User: What surface does this minibinder cover on the small ribosomal subunit protein uS15c?

Target: MIKNIVISFEEQKEESRGSVEFQVFSFTNKIRRLTSHLELHRKDYLSQRGLRKILGKRQRLLAYLSKKNRVRYKELINQLNIRELKTR

Starting binder: GMSRADKILEGLEEIYNEAVEVRELAEKAGDDDLVEEAEDVMYMYAWWYNEIANDPEKDEDLLEFAEEILAAGNIYTKEEVEEYYAAKAAQ

A model of the two together, with the target as the first chain:
């Protein structure tokens, strides 16, 4: 039985700054999954809105990482095959 | 009034609590995918909450990012999910 809701909340508190990269990784997986899902289920409006929101949040996370650590940002987008940010 | 950090913490908690409600709605509907989505939101916002709450020197870039994430709103709102399942139940 998985009881990870409460346990994950407390265990997340113990994790380091690497969590921003983890969040980008998690959003990237979700974007790819939702994109594939929507190819087959075009009328899933909840998922459509969710995908737009996730794309926006990942873009903001990447902008944050780009400001804090340019080298890690470049490594992450290359590792995940994400297009480079166009913020100026 | 409330400090900048306190306002952010309140907002993060509100999103976390709404995600709990979304998860409950998804569980009742048997929607395992949305249950997972809601739990991901709970996990993410709990992390941000704890990072800000436990940072005595409040990194300004951290606070600015959190304000931007809050302004963008939830991925899924309780109202959207309620309407979605109500429409399905009316069939």

Expert: It covers a mostly helical face, where lysines and arginines lie among nonpolar residues such as the target's Val20, Phe27, Leu61 and Tyr64. All structures and outcomes here are computed predictions, not measurements.

User: The first step is Glu36Phe in the binder. What happens?

Expert: Glu36, in helix 2, only grazes target Lys30 and Arg33. The variant ranks about the same, so the start remains the running best. The ring rests against target Arg17, apparently for no net gain.

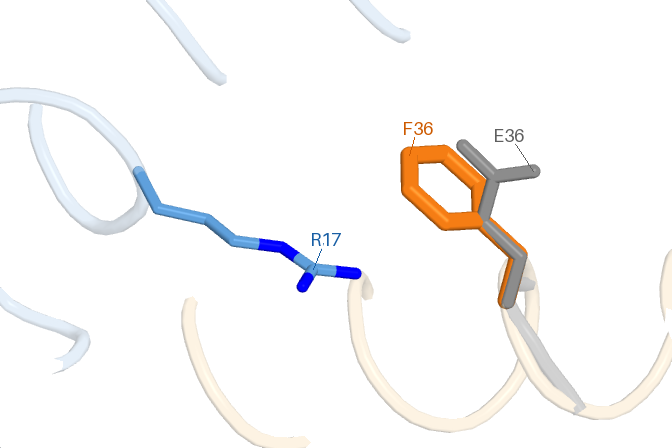
Glu36Phe is shown near target Arg17, with the old side chain gray, the new one orange and target residues blue. Each close-up shows one of several predicted models, with close polar atoms joined by dashes; only those that persist from model to model count as bonds in the text.

User: What about Ile69Leu?

Expert: Ile69, in helix 3, lies against target Lys57 and Arg60, with a backbone hydrogen bond to Lys57. The substitution ranks far higher and is kept. Leu69 has no lasting target contact, but the binder shifts: its Glu36 forms a salt bridge with target Lys30, and its Tyr76 hydrogen-bonds to the backbone of target Leu46. The benefit may come from this reseating.

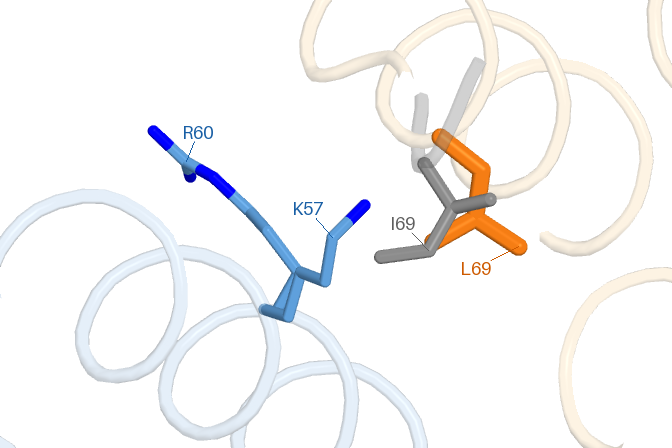
Ile69Leu is shown with target Lys57 and Arg60.

User: And Ile75Tyr?

Expert: Loop residue Ile75 nestles among target Gly50, Lys53, Ile54 and Lys57, with a backbone hydrogen bond to Arg49. Tyrosine is strongly disfavored by the calculation. It loses the Gly50 and Lys53 contacts, although binder Ala72 gains one with Lys57. The long ring probably fits this niche poorly.

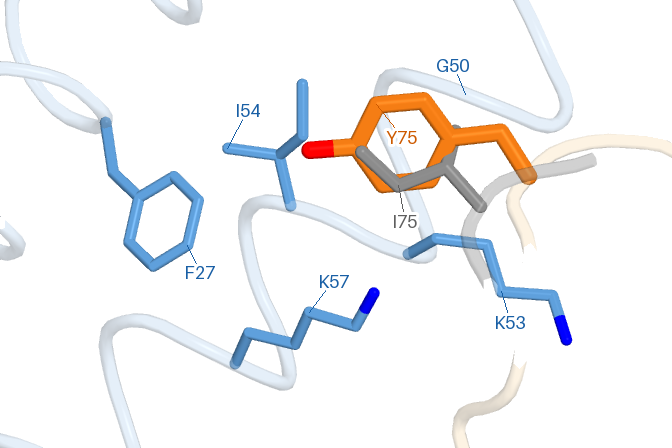
Ile75Tyr appears among target Gly50, Lys53, Ile54 and Lys57.

User: How does Glu68Val fare?

Expert: Glu68, in helix 3, leans on target Arg60. The variant ranks far worse. Valine still touches Arg60, but binder Tyr76 loses its hydrogen bond to target Leu46. Removing a negative charge beside an arginine is a plausible cost.

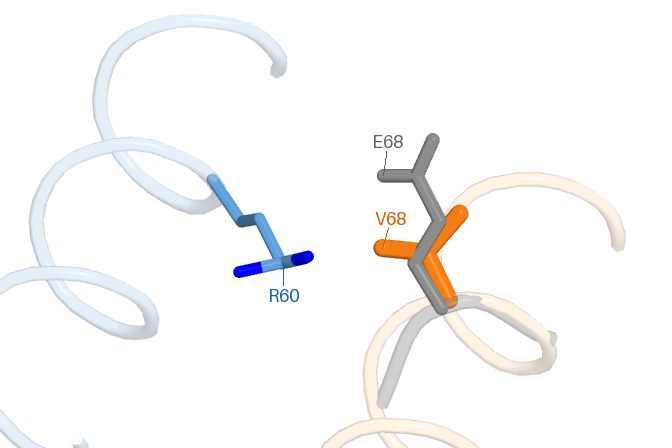
Glu68Val is drawn beside target Arg60.

User: What does Glu80Gln do?

Expert: Glu80, in helix 4, forms a salt bridge with target Arg49. The modelled interaction gets much weaker, and the binder cannot be placed reliably. Glutamine is similar in size but neutral, which suggests that the charge matters.

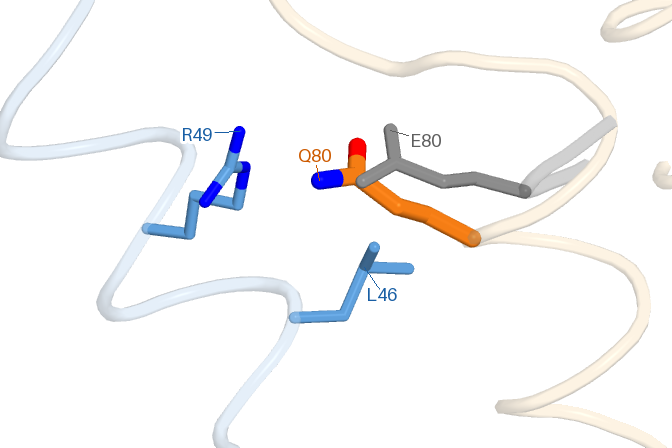
Glu80Gln is shown with target Leu46 and Arg49.

User: And Trp47Phe?

Expert: Trp47, in helix 2, rests on target Ser19. The ranking hardly moves, and tryptophan stays. Phenylalanine touches target Ser19 and Val20, while binder Ile75 and Tyr76 lose hydrogen bonds. A smaller aromatic seems adequate here.

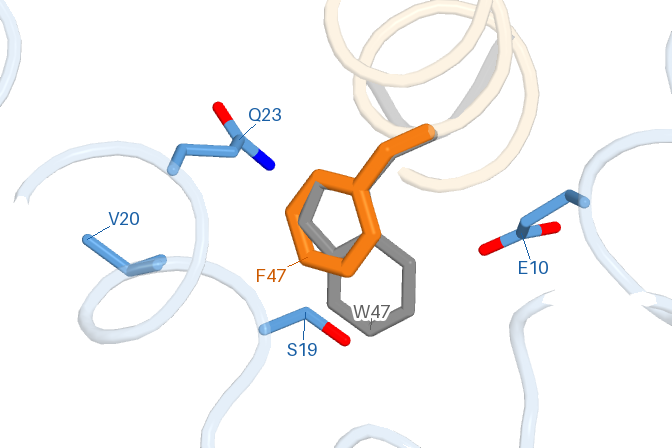
Trp47Phe appears near target Ser19, Val20 and Gln23.

User: What about Ile75Lys?

Expert: Ile75 still sits among target Gly50, Lys53, Ile54 and Lys57. Lysine is expected to hurt greatly, and no dependable arrangement emerges. Charge repulsion may contribute, but together with the tyrosine result, this suggests a preference for a compact nonpolar side chain.

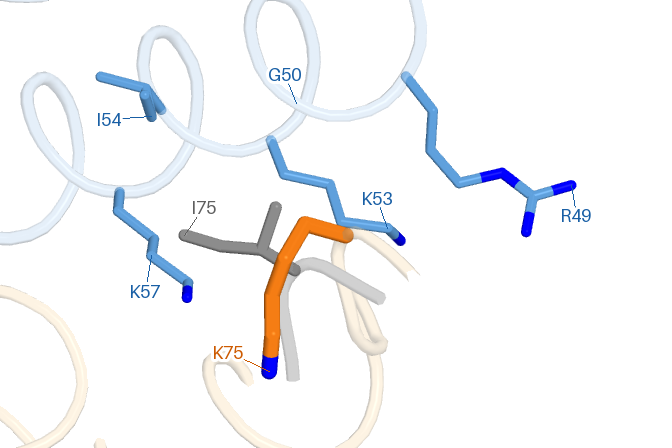
Ile75Lys is drawn with target Arg49, Lys53, Ile54 and Lys57.

User: How does Glu37Asp compare?

Expert: Glu37, in helix 2, lies against target Lys30. The substitution is favored by the calculation and joins Ile69Leu in the running best. Asp37 keeps that contact and forms salt bridges with target Lys30 and Arg33, although binder Ile75 and Tyr76 give up some contacts. The shorter side chain seems to position the same charge better.

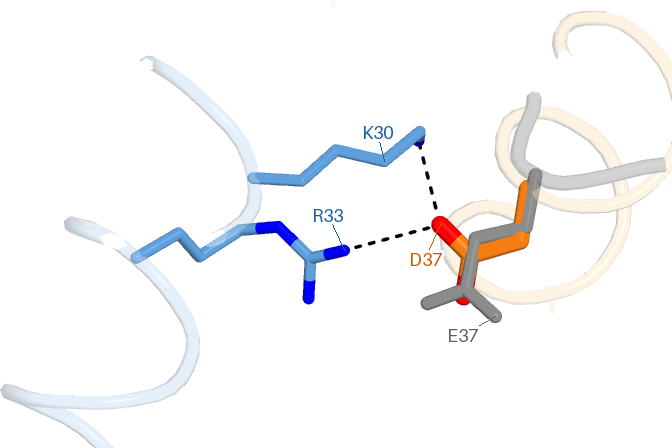
Glu37Asp is shown with target Lys30 and Arg33.

User: What about Gly73Ala, Asn74Thr and Glu82Lys together?

Expert: In the loop, Gly73 and Asn74 make backbone hydrogen bonds to target Lys57 and Lys53, respectively. Glu82, in helix 4, has no consistent target partner. The combination ranks far lower. Ala73 keeps its bond, Thr74 merely brushes Lys57, and Lys82 finds no steady partner. Binder Met44 and Ala72 also lose contacts. The loop may be distorted, but no single substitution can be blamed.

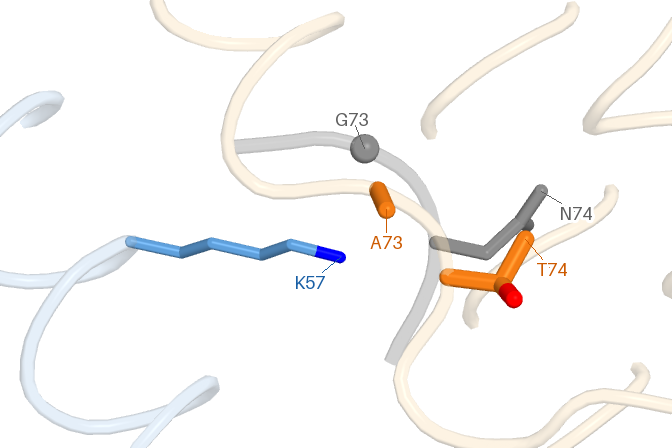
Gly73Ala and Asn74Thr appear beside target Lys57.

User: And Ala72Gly?

Expert: Ala72, in helix 3, makes a backbone hydrogen bond to target Lys53. This step ranks about level and is not kept. Glycine preserves the bond, which needs no side chain. Binder Leu62 gains contact with target Tyr64 while binder Asp61 loses its salt bridge to target Lys67, perhaps an even trade.

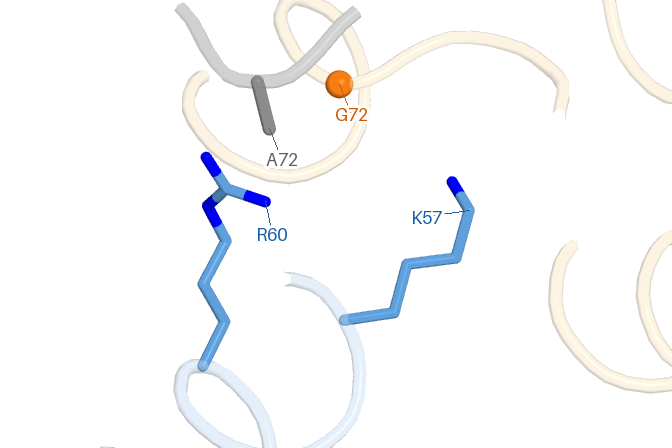
Ala72Gly is drawn near target Lys57 and Arg60.

User: What happens with Tyr84Phe?

Expert: Tyr84, in helix 4, rests against target Leu46. The modelled interaction is essentially unchanged, so tyrosine stays. Phenylalanine makes the same contact, suggesting that the hydroxyl adds little.

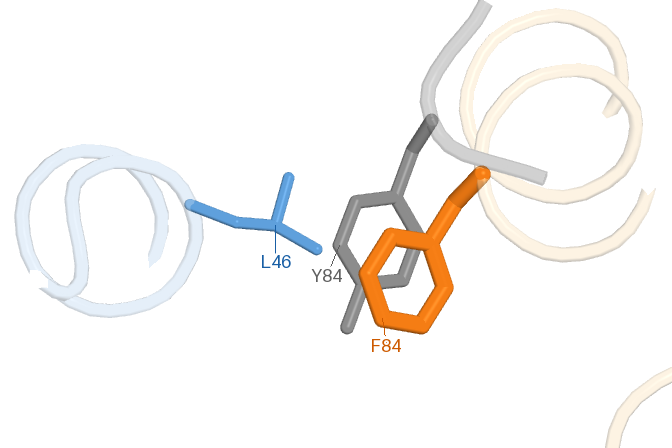
Tyr84Phe is shown beside target Leu46.

User: And with Tyr76Lys?

Expert: Loop residue Tyr76 covers target Leu46 and Gly50. Lysine ranks far worse. It touches only Leu46, and binder Tyr43 loses a hydrogen bond to target Ser19. Losing the broad ring and adding positive charge near a basic surface could both contribute.

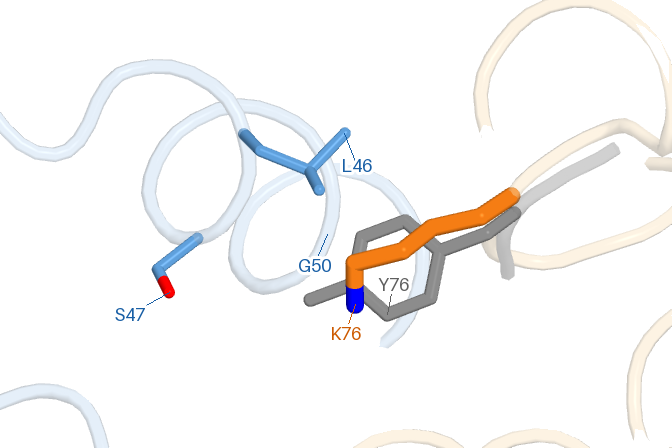
Tyr76Lys appears with target Leu46, Ser47 and Gly50.

User: How about Leu62Pro?

Expert: Leu62, in helix 3, only skims target Tyr64. Proline is heavily disfavored by the calculation. That faint contact persists, but binder Tyr43 trades target Ser19, Phe22 and Gln23 for Arg17. Proline lacks the backbone hydrogen used in helical bonding, so it may disturb the helix and, indirectly, the interface.

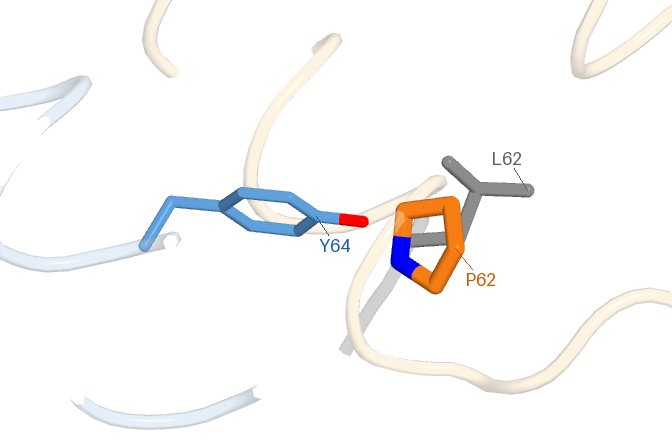
Leu62Pro is drawn near target Tyr64.

User: What do Asp40Asn, Asn74Asp and Tyr76Trp do together?

Expert: Asp40, in helix 2, forms a salt bridge with target Lys30. Asn74 has a backbone hydrogen bond to target Lys53, and Tyr76 covers target Leu46 and Gly50. The combination ranks higher and becomes the running best.

The binder shifts, leaving Asn40 in slight contact with target Ser26 and Phe27. Asp74 touches target Lys53, makes a backbone hydrogen bond to Lys57 and forms a salt bridge with Arg60. Trp76 spreads over target Arg49, Gly50 and Lys53. Elsewhere, binder Glu64 pairs with target Lys67, while binder Tyr45 and Ala72 lose hydrogen bonds. An acid and a larger ring plausibly suit this basic patch, though their contributions cannot be separated.

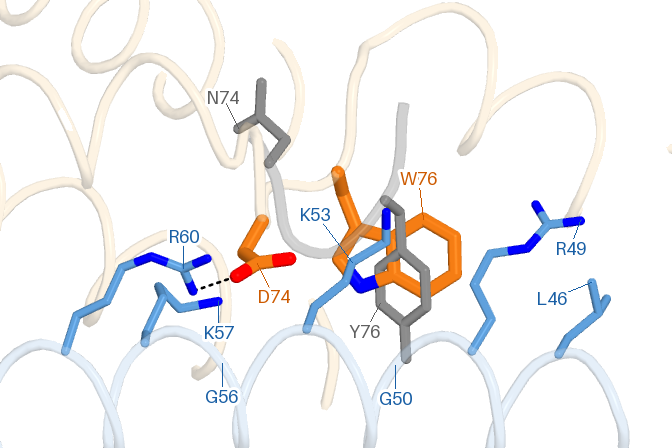
Asn74Asp and Tyr76Trp are shown with target Arg49, Gly50, Lys53, Lys57 and Arg60.

User: What about Val41Lys?

Expert: Val41, in helix 2, lightly brushes target Lys57. The modelled interaction gets far weaker. Lys41 holds no stable target contact, and the binder moves: its Asp33 and Glu36 lose their bonds to target Lys30, and its Met44 leaves Lys57, despite new contacts with target Arg17 and Ser26. A long, positive side chain may be hard to accommodate so near a target lysine.

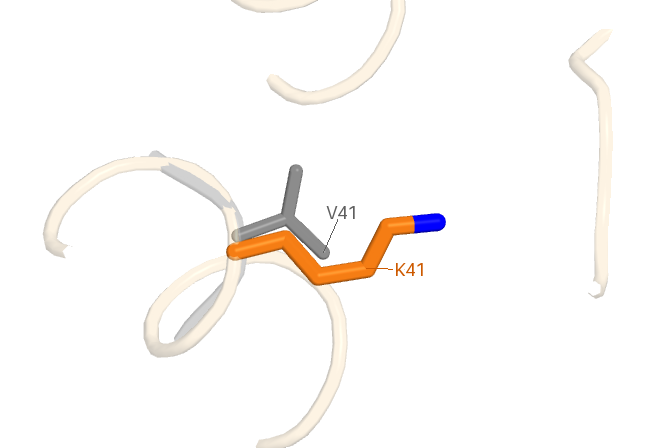
Val41Lys is shown with no target residue close enough to draw.

User: And Tyr49Phe?

Expert: Tyr49, in helix 2, lies against target Ile2 and Ile5. Phenylalanine ranks far lower, so tyrosine stays. The new ring retains only Ile2. The hydroxyl may help position the ring, but the contacts do not fully explain so large a drop.

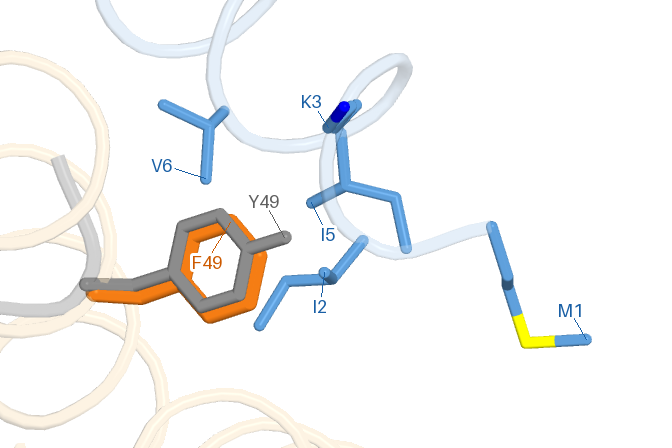
Tyr49Phe appears near target Ile2, Lys3 and Ile5.

User: Which design ranks best overall?

Expert: The one carrying Glu37Asp, Asp40Asn, Ile69Leu, Asn74Asp and Tyr76Trp, which ranks far above the start and has a confidently predicted interface.

Its sequence: GMSRADKILEGLEEIYNEAVEVRELAEKAGDDDLVEDAENVMYMYAWWYNEIANDPEKDEDLLEFAEELLAAGDIWTKEEVEEYYAAKAAQ

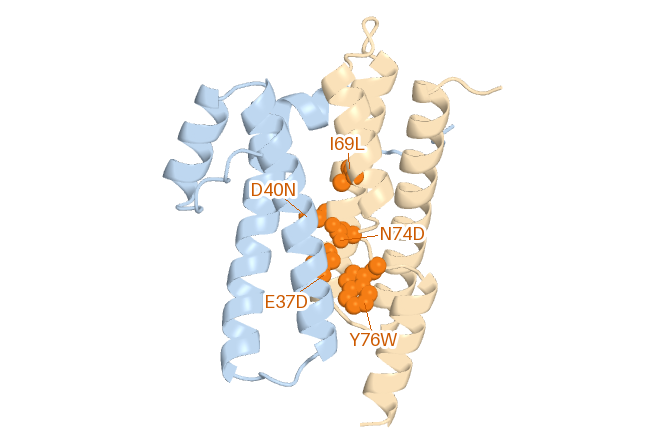
The whole complex shows the target in pale blue, the binder in pale orange and side chains that differ from the start as orange spheres.

User: What does this target want from a binder?

Expert: The predictions favor a nonpolar center flanked by acids. Binder Met44, Trp48 and Phe65 cover the patch formed by target Val20, Phe27, Leu61 and Tyr64, although no step varies them. Around them, binder Asp37 pairs with target Lys30, Asp74 with target Arg60, and Glu80 with target Arg49 and Lys53. Binder Asp59, Asp61 and Glu64 meet target Lys67 or Lys68.

On the binder, the calculation prefers aspartate to glutamate at 37, leucine at 69, isoleucine at 75 and tyrosine at 49. A large aromatic appears to suit 76, while phenylalanine suffices at 47 and 84. The predictions argue against neutralizing Glu68 or Glu80, putting proline at 62, and placing lysine at 41, 75 or 76, close to an already positive surface.